Side-chain swaps in a minibinder against thioredoxin-dependent peroxiredoxin

The surface this binder covers on thioredoxin-dependent peroxiredoxin runs from a proline-containing loop and the helix after it to neighbouring strands rich in lysine, arginine and tyrosine. The binder is a helical miniprotein of 72 residues. All structures and binding effects here are computed rather than measured.

Target sequence: MKIVTILKIGDKAPAFTLPDAAGATHKLSDYKGRQVVVYFYPKDDTPGCTTQAIDFTTARAKFKRAKTDIIGISADSMARHKKFETKHELGIILLSDEDKIAIKDFGCWVMKKLYGREYRGIERTTFLIDDKGKIKNIWHKVRVKNHVAEVLEAAKSS

Starting binder: FDPRKMSIRELLAELRRRVRGAREYKLRNGRSPLSDAEKAHLIEAIKEAAKRLPFGDKANEETLAEWAAFLQ

Modelled complex:
Amino acid sequence: MKIVTILKIGDKAPAFTLPDAAGATHKLSDYKGRQVVVYFYPKDDTPGCTTQAIDFTTARAKFKRAKTDIIGISADSMARHKKFETKHELGIILLSDEDKIAIKDFGCWVMKKLYGREYRGIERTTFLIDDKGKIKNIWHKVRVKNHVAEVLEAAKSS
Amino acid sequence: FDPRKMSIRELLAELRRRVRGAREYKLRNGRSPLSDAEKAHLIEAIKEAAKRLPFGDKANEETLAEWAAFLQ
């Protein structure tokens, strides 16, 4: 699809079916009845992505008390996710979207620039999805410092 | 090291080693082991790598971008 989908608060979140690091399939609809954080990040085992995943893991019990699950999505393979999870003892679900279907449907596949070099990549973006599958909050162009705390406060709000 | 005297493969390997080492140190110790001058040198090396990286090397493009963000 060439048309960029612009998601807003209140929209039904796009559906996905993606494997975790062990090959088990997760659908967004599996999380109805609970809130879910779905965050998109550029690449496993890079500095910012590692800090973000560790921050979510550290806060996992607080998110559970807020009836909120945590999912990270990137275009890395299941094998790379498994290495990333093991290396950093991550306690959140990482889903592999090698074909970039969910990445594109959530509007996270964007033109990026690195010192004059243009390329397409994943914009660091976080969605909080309510217990009915509707988008409750969106954080675009996420800067990792303090981000997980902001997401937790949003998850606790009605 | 001098990034302009290295092949792109050598340059990427050297950058990976230095950035990984600095990140691991920061995770262990809560602070960066790099001075401002060392950070600036590594940023110049990343700019050289970005200039020379083959077209369409998406994995290395994202990696270089993440390394640059870490050093800032």

In the starting model, the binder's helix 3 places Glu61, Glu62 and Glu66 in salt bridges with the target's Arg117, Lys112 and Arg124, respectively. Helix 2 rests on target Leu114 and Tyr115, the following loop runs along target Arg117, and helix 1 reaches target Pro47.

Round 1 tries Ala65Ile in helix 3, which is predicted to be deleterious. The alanine only grazes target Leu114 and Tyr119. A branched side chain may be too bulky here, but the variant cannot be placed reliably, so crowding is only an inference.

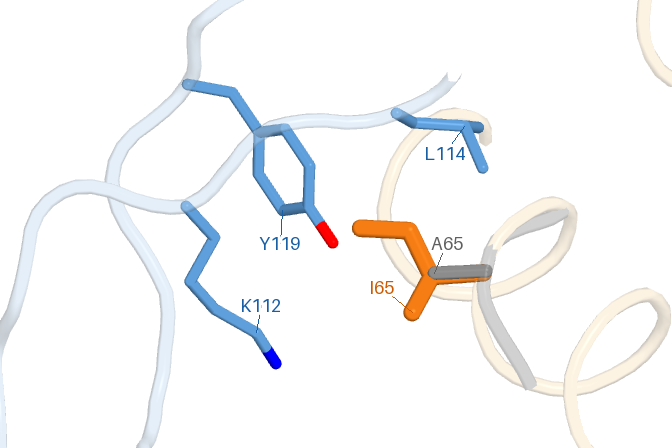
Ala65Ile laid onto the earlier pose, with the old side chain gray, the new one orange, and target Lys112, Leu114 and Tyr119 blue. Here and below, any dashes link polar atoms that lie close in one sampled model; the text follows the consensus of the predictions, so the two can differ.

In round 2, Glu62Met scores below the starting design. This helix 3 glutamate lies against target Pro42, Lys43 and Tyr119, pairs with Lys112 and hydrogen-bonds to the Ile122 backbone. Methionine cannot replace those polar interactions, a likely cause, although its own pose is uncertain.

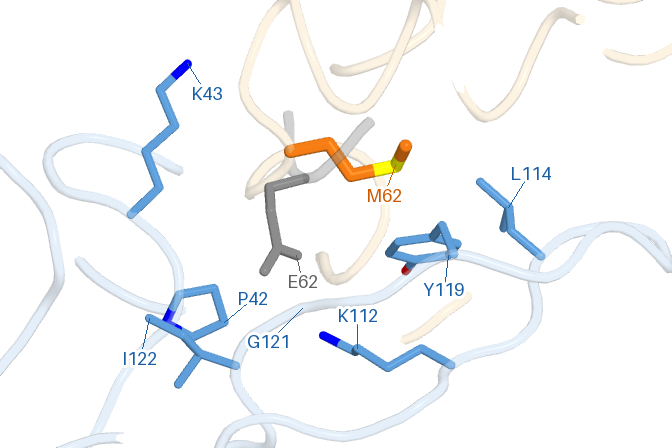
Glu62Met among target Pro42, Lys43, Lys112, Tyr119 and Ile122.

Round 3, Glu61Met + Glu66Gln in helix 3, comes out ahead in the prediction. Met61 gives up the salt bridge to target Arg117 but still lies against it and Tyr119, and adds Leu114. Gln66 trades the salt bridge with target Arg124 for a hydrogen bond, loses hydrogen bonds to Thr46 and Gly48, and rests on Pro42 and Thr46. Nearby, binder Lys58 and Ala65 gain contacts while helix 2 and the loop lose some. Better nonpolar packing may outweigh the lost charge pairs, though neither swap can be credited alone. Both are carried forward.

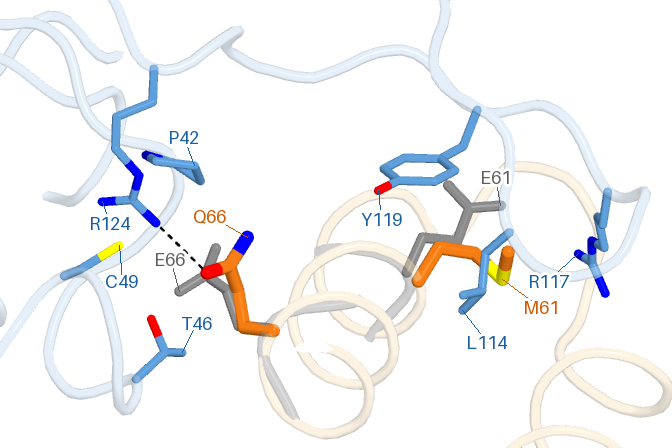
Glu61Met + Glu66Gln with target Pro42, Thr46, Leu114, Arg117, Tyr119 and Arg124.

Pro54Tyr, in round 4, is predicted to be neutral. The loop proline makes a backbone hydrogen bond with target Arg117, whereas tyrosine only brushes that residue, and binder Lys58 leaves target Trp109 and Arg120. The ring finds no real partner, and proline stays.

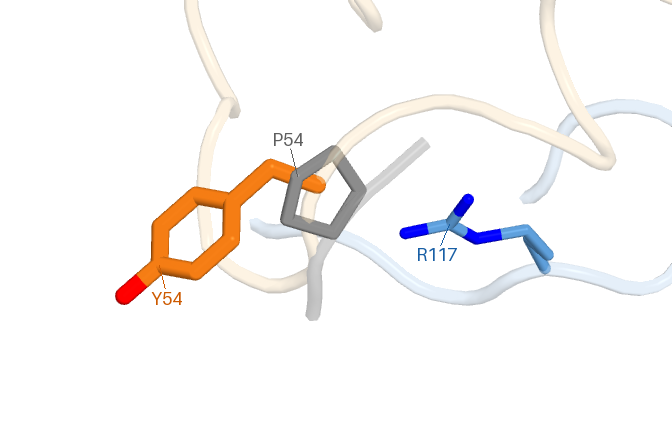
Pro54Tyr beside target Arg117.

Round 5 combines Ile43Glu + Phe70Glu and is predicted to bind more weakly than the best design so far. In helix 2, Glu43 turns a marginal contact with target Tyr115 into packing and a hydrogen bond. In helix 3, Glu70 still meets target Pro47, but a carboxylate probably suits the proline ring less well than an aromatic face does. Either swap could be responsible.

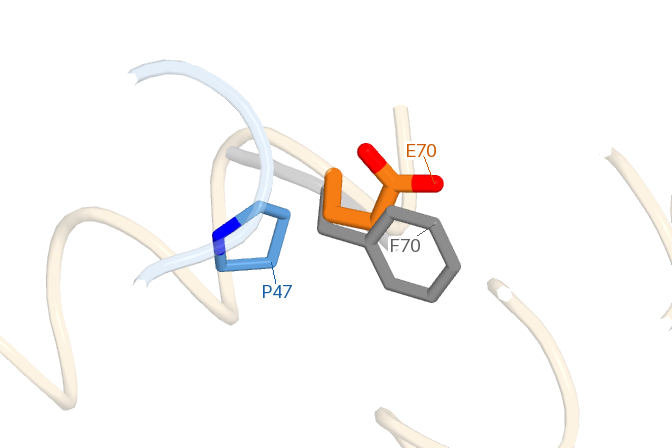
Phe70Glu against target Pro47.

In round 6, Lys58Asp scores far above the best design so far and is kept. The lysine, early in helix 3, lies against target Trp109 and Arg120, bringing like charges together. Aspartate stays against Arg120 and hydrogen-bonds to its backbone, while binder Arg20 gains a salt bridge with target Asp45. Removing a positive charge from this basic patch plausibly explains much of the gain.

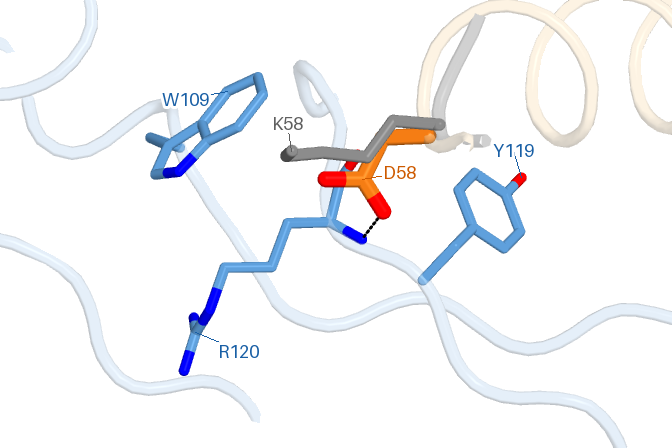
Lys58Asp with target Trp109, Tyr119 and Arg120.

Round 7 makes Arg23Phe in helix 1, a swap predicted to be beneficial. Arginine touches target Pro47 and hydrogen-bonds to Thr51; phenylalanine gives up that bond and covers Pro47 and Thr50. An uncharged ring seems to fit this partly nonpolar patch better, and binder Leu27 now reaches target Ile54. Phe23 is carried forward.

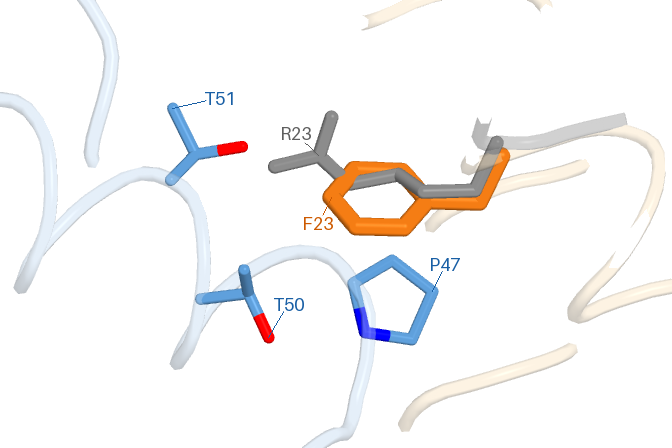
Arg23Phe with target Pro47, Thr50 and Thr51.

Leu53Met + Asp58Phe, in round 8, scores level with the best design so far and is not kept. Met53 preserves the loop's backbone hydrogen bond with target Arg117, and a similar bond shifts from binder Pro54 to Lys51. Phe58 loses the bond to the target's Arg120 backbone but lies against Tyr119 and Arg120. Unless the swaps offset each other, this suggests that being rid of lysine matters more than having aspartate.

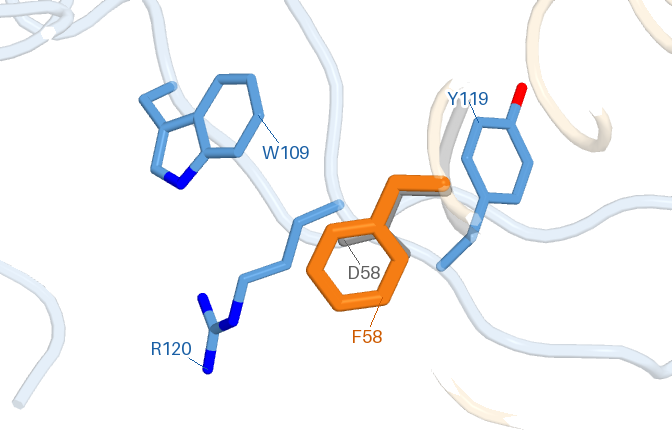
Asp58Phe near target Trp109, Tyr119 and Arg120.

Round 9, Ile43Tyr + Leu53Asn, comes out behind in the prediction. Tyr43 makes fuller contact with target Tyr115, and Asn53 keeps the backbone bond with Arg117. However, binder Pro54 loses its bond with Arg117 and binder Ala68 leaves Tyr115. A polar residue at position 53 may unsettle the loop, but the pairing leaves the cause open.

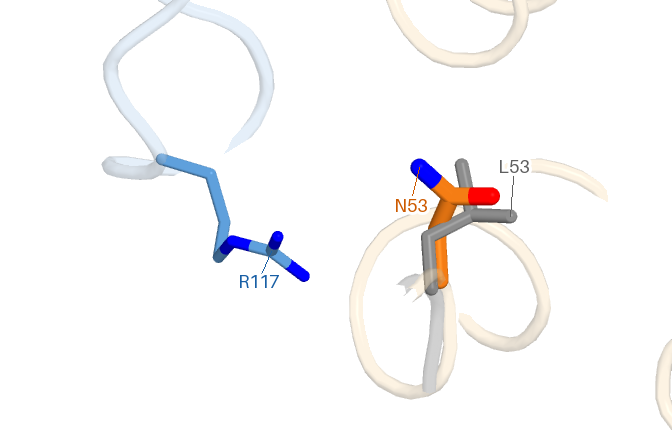
Leu53Asn beside target Arg117.

In round 10, Arg20Asn leaves predicted binding about unchanged, so arginine stays. From helix 1, it pairs with target Asp45 but also sits near the positive Lys87. The shorter asparagine only skims Asp45 and Pro47, so losing an attraction and a repulsion together may cancel out.

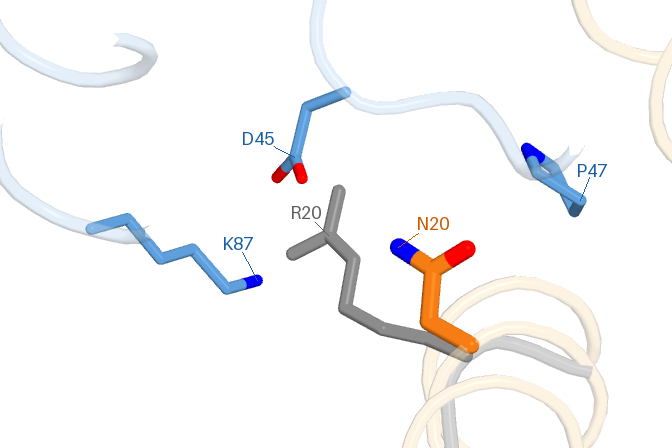
Arg20Asn with target Asp45, Pro47 and Lys87.

Round 11 tests Ala59Asp in helix 3, which is predicted to be neutral. Alanine hardly reaches target Lys43, while aspartate forms a salt bridge and a backbone hydrogen bond with it. Binder Thr63 also gains a hydrogen bond to that lysine, but both it and Glu62 stop packing there. The exchange appears to be even, and alanine remains.

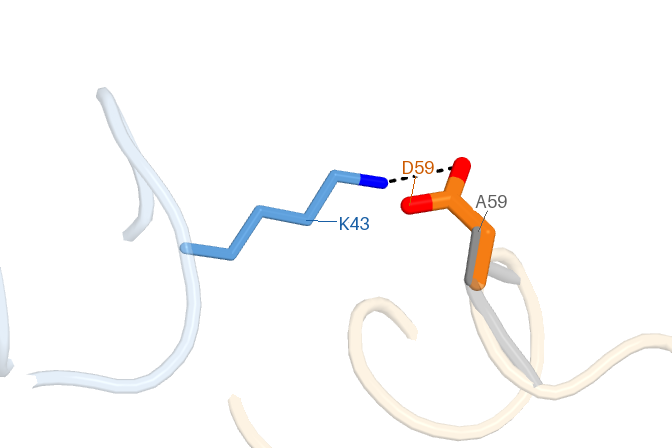
Ala59Asp next to target Lys43.

With Leu27Tyr + Leu53Lys, round 12 scores below the best design so far. Tyr27 in helix 1 rests on target Ile54 as leucine does. Lys53 and binder Pro54 both lose their backbone bonds with target Arg117, and binder Ala68 leaves Tyr115. A positive charge near Arg117 is a plausible cause, though it is not tested alone.

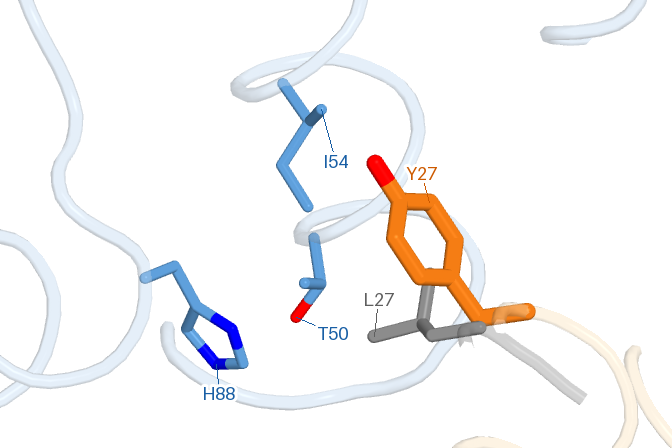
Leu27Tyr with target Thr50, Ile54 and His88.

Round 13, Asp58Glu + Glu62Phe, is predicted to be strongly deleterious. The longer Glu58 still touches target Arg120 but misses its backbone. Phe62 loses the salt bridge with target Lys112 and moves from Pro42 and Lys43 toward Trp109, Arg120 and Gly121. The new aromatic contacts apparently cannot make up for the lost polar ones.

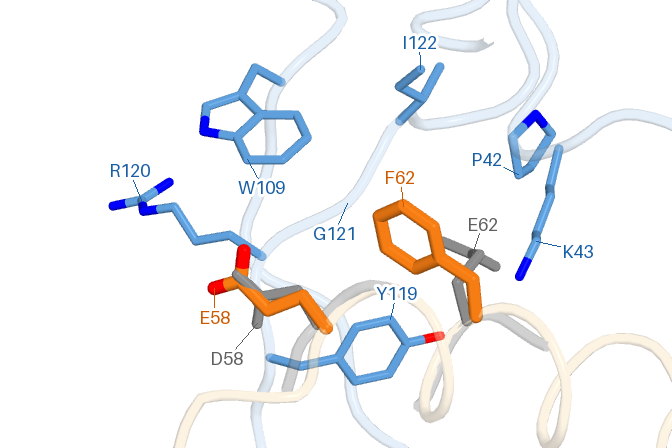
Asp58Glu + Glu62Phe with target Pro42, Lys43, Trp109, Tyr119 and Arg120.

Lys51Ala, in round 14, makes no real difference to the prediction and is not adopted. Either residue at this helix 2 position only grazes target Arg117. Binder Ala68 again leaves target Tyr115, which suggests that this contact alone matters little.

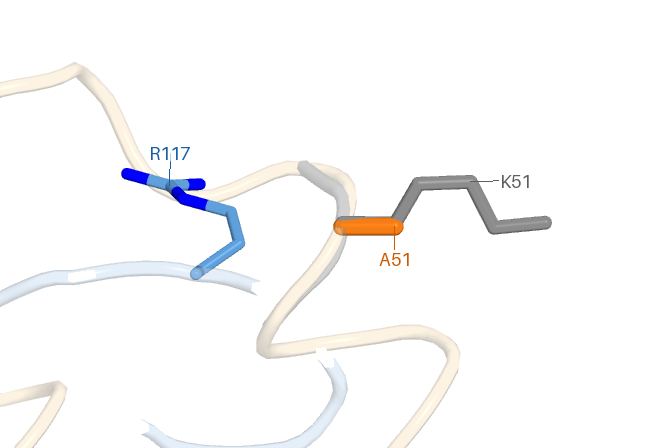
Lys51Ala near target Arg117.

In round 15, Leu27Lys + Glu62Phe comes out far behind in the prediction. Lys27 exchanges contact with target Ile54 for a hydrogen bond to His88. Phe62 keeps the glutamate's packing against target Pro42, Lys43 and Tyr119 but cannot pair with Lys112. Together with rounds 2 and 13, this points to the carboxylate at position 62, although Lys27 may add to the loss.

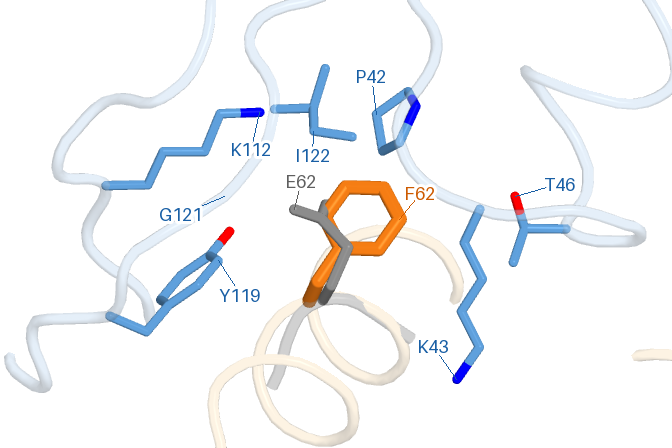
Glu62Phe among target Pro42, Lys43, Lys112 and Tyr119.

Round 16 brings Phe23His + Leu27Arg to helix 1 and scores about even with the best design so far. His23 keeps a ring against target Pro47 and Thr50, adding hydrogen bonds to the Pro47 backbone and Thr51. Arg27 still lies on target Ile54 and also bonds to Thr51. With packing preserved, the extra bonds seem to add little, perhaps because they replace bonds to water. Neither swap is kept.

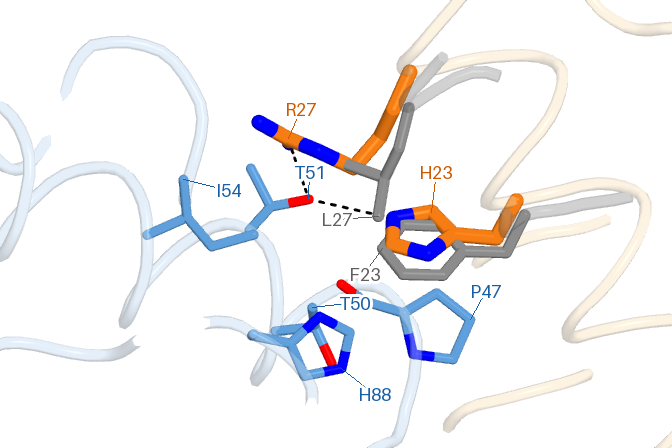
Phe23His + Leu27Arg with target Pro47, Thr50, Thr51 and Ile54.

Ile43Leu, in round 17, is predicted to be neutral. Both isomers make only glancing contact with target Tyr115, and binder Ala68 slips off that tyrosine without evident cost. Isoleucine stays.

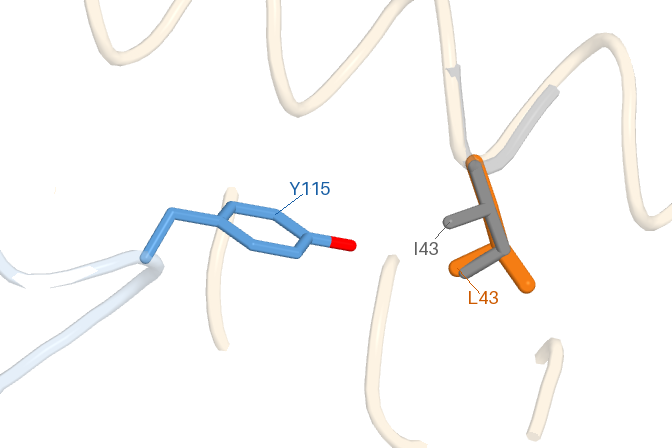
Ile43Leu beside target Tyr115.

In round 18, Leu27Met comes out level in the prediction, and leucine is retained. Methionine replaces the packing against target Ile54 with light touches on Thr50, Ile54 and His88, so close contact here appears dispensable.

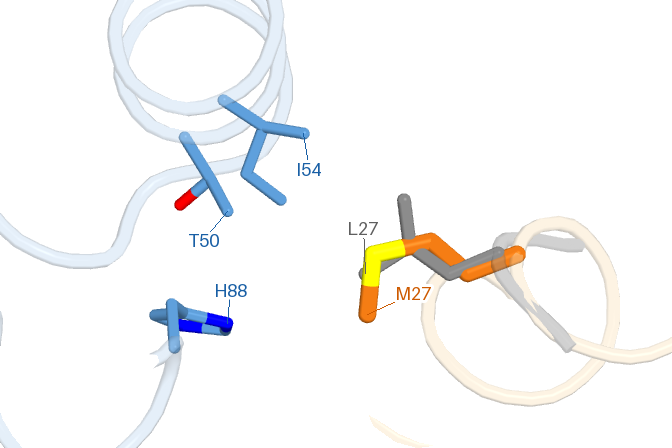
Leu27Met with target Thr50, Ile54 and His88.

Round 19 tries Phe55Val, which scores about the same as the best design so far and is set aside. Neither side chain at this loop position does more than brush target Arg117, so the interface has little to lose.

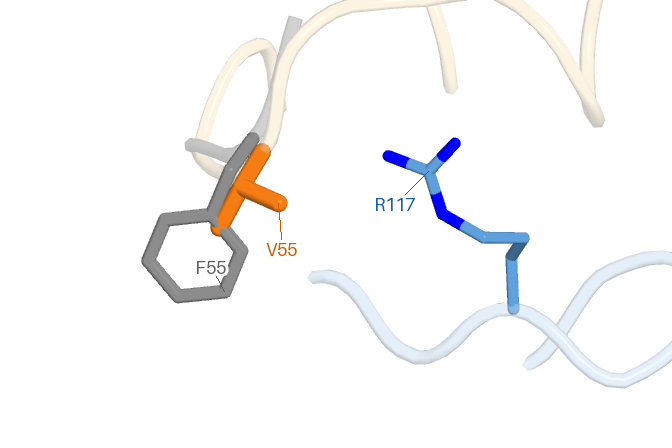
Phe55Val near target Arg117.

The best design overall is the one from round 7, carrying Arg23Phe + Lys58Asp + Glu61Met + Glu66Gln. It is predicted to bind far more tightly than the starting design, and its interface is modelled with confidence.

Final binder: FDPRKMSIRELLAELRRRVRGAFEYKLRNGRSPLSDAEKAHLIEAIKEAAKRLPFGDDANMETLAQWAAFLQ

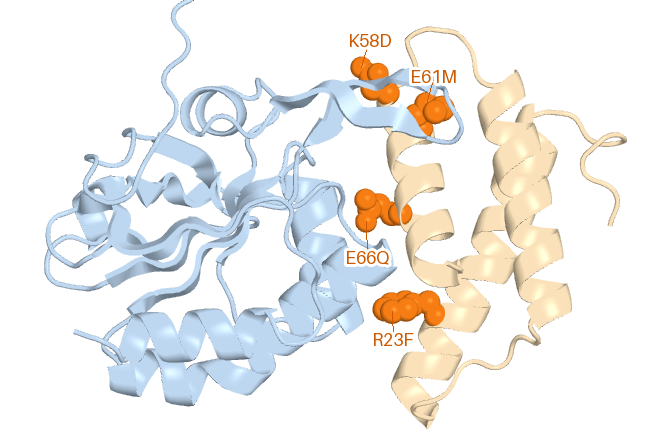
The final complex, with the target pale blue, the binder pale orange and the side chains that differ from the start as orange spheres.

The predictions favor a binder that leans on helix 3. They call for glutamate at position 62 to pair with target Lys112, and for a residue without positive charge at 58 beside target Arg120, with aspartate best supported. Methionine at 61, over target Leu114 and Tyr119, and glutamine at 66, toward Arg124, are favored as a pair, and alanine is preferred to isoleucine at 65. Around target Pro47 they favor a ring at binder position 23 and probably at 70, while the binder's loop holds target Arg117 through backbone hydrogen bonds.

The main things to avoid are a nonpolar residue at binder position 62, lysine at 58, bulk at 65 and, less certainly, a polar or positive residue at 53. Positions 20, 27, 43, 51, 54, 55 and 59 each tolerate at least one swap, but added hydrogen bonds or salt bridges at these positions bring no predicted gain in the variants tried.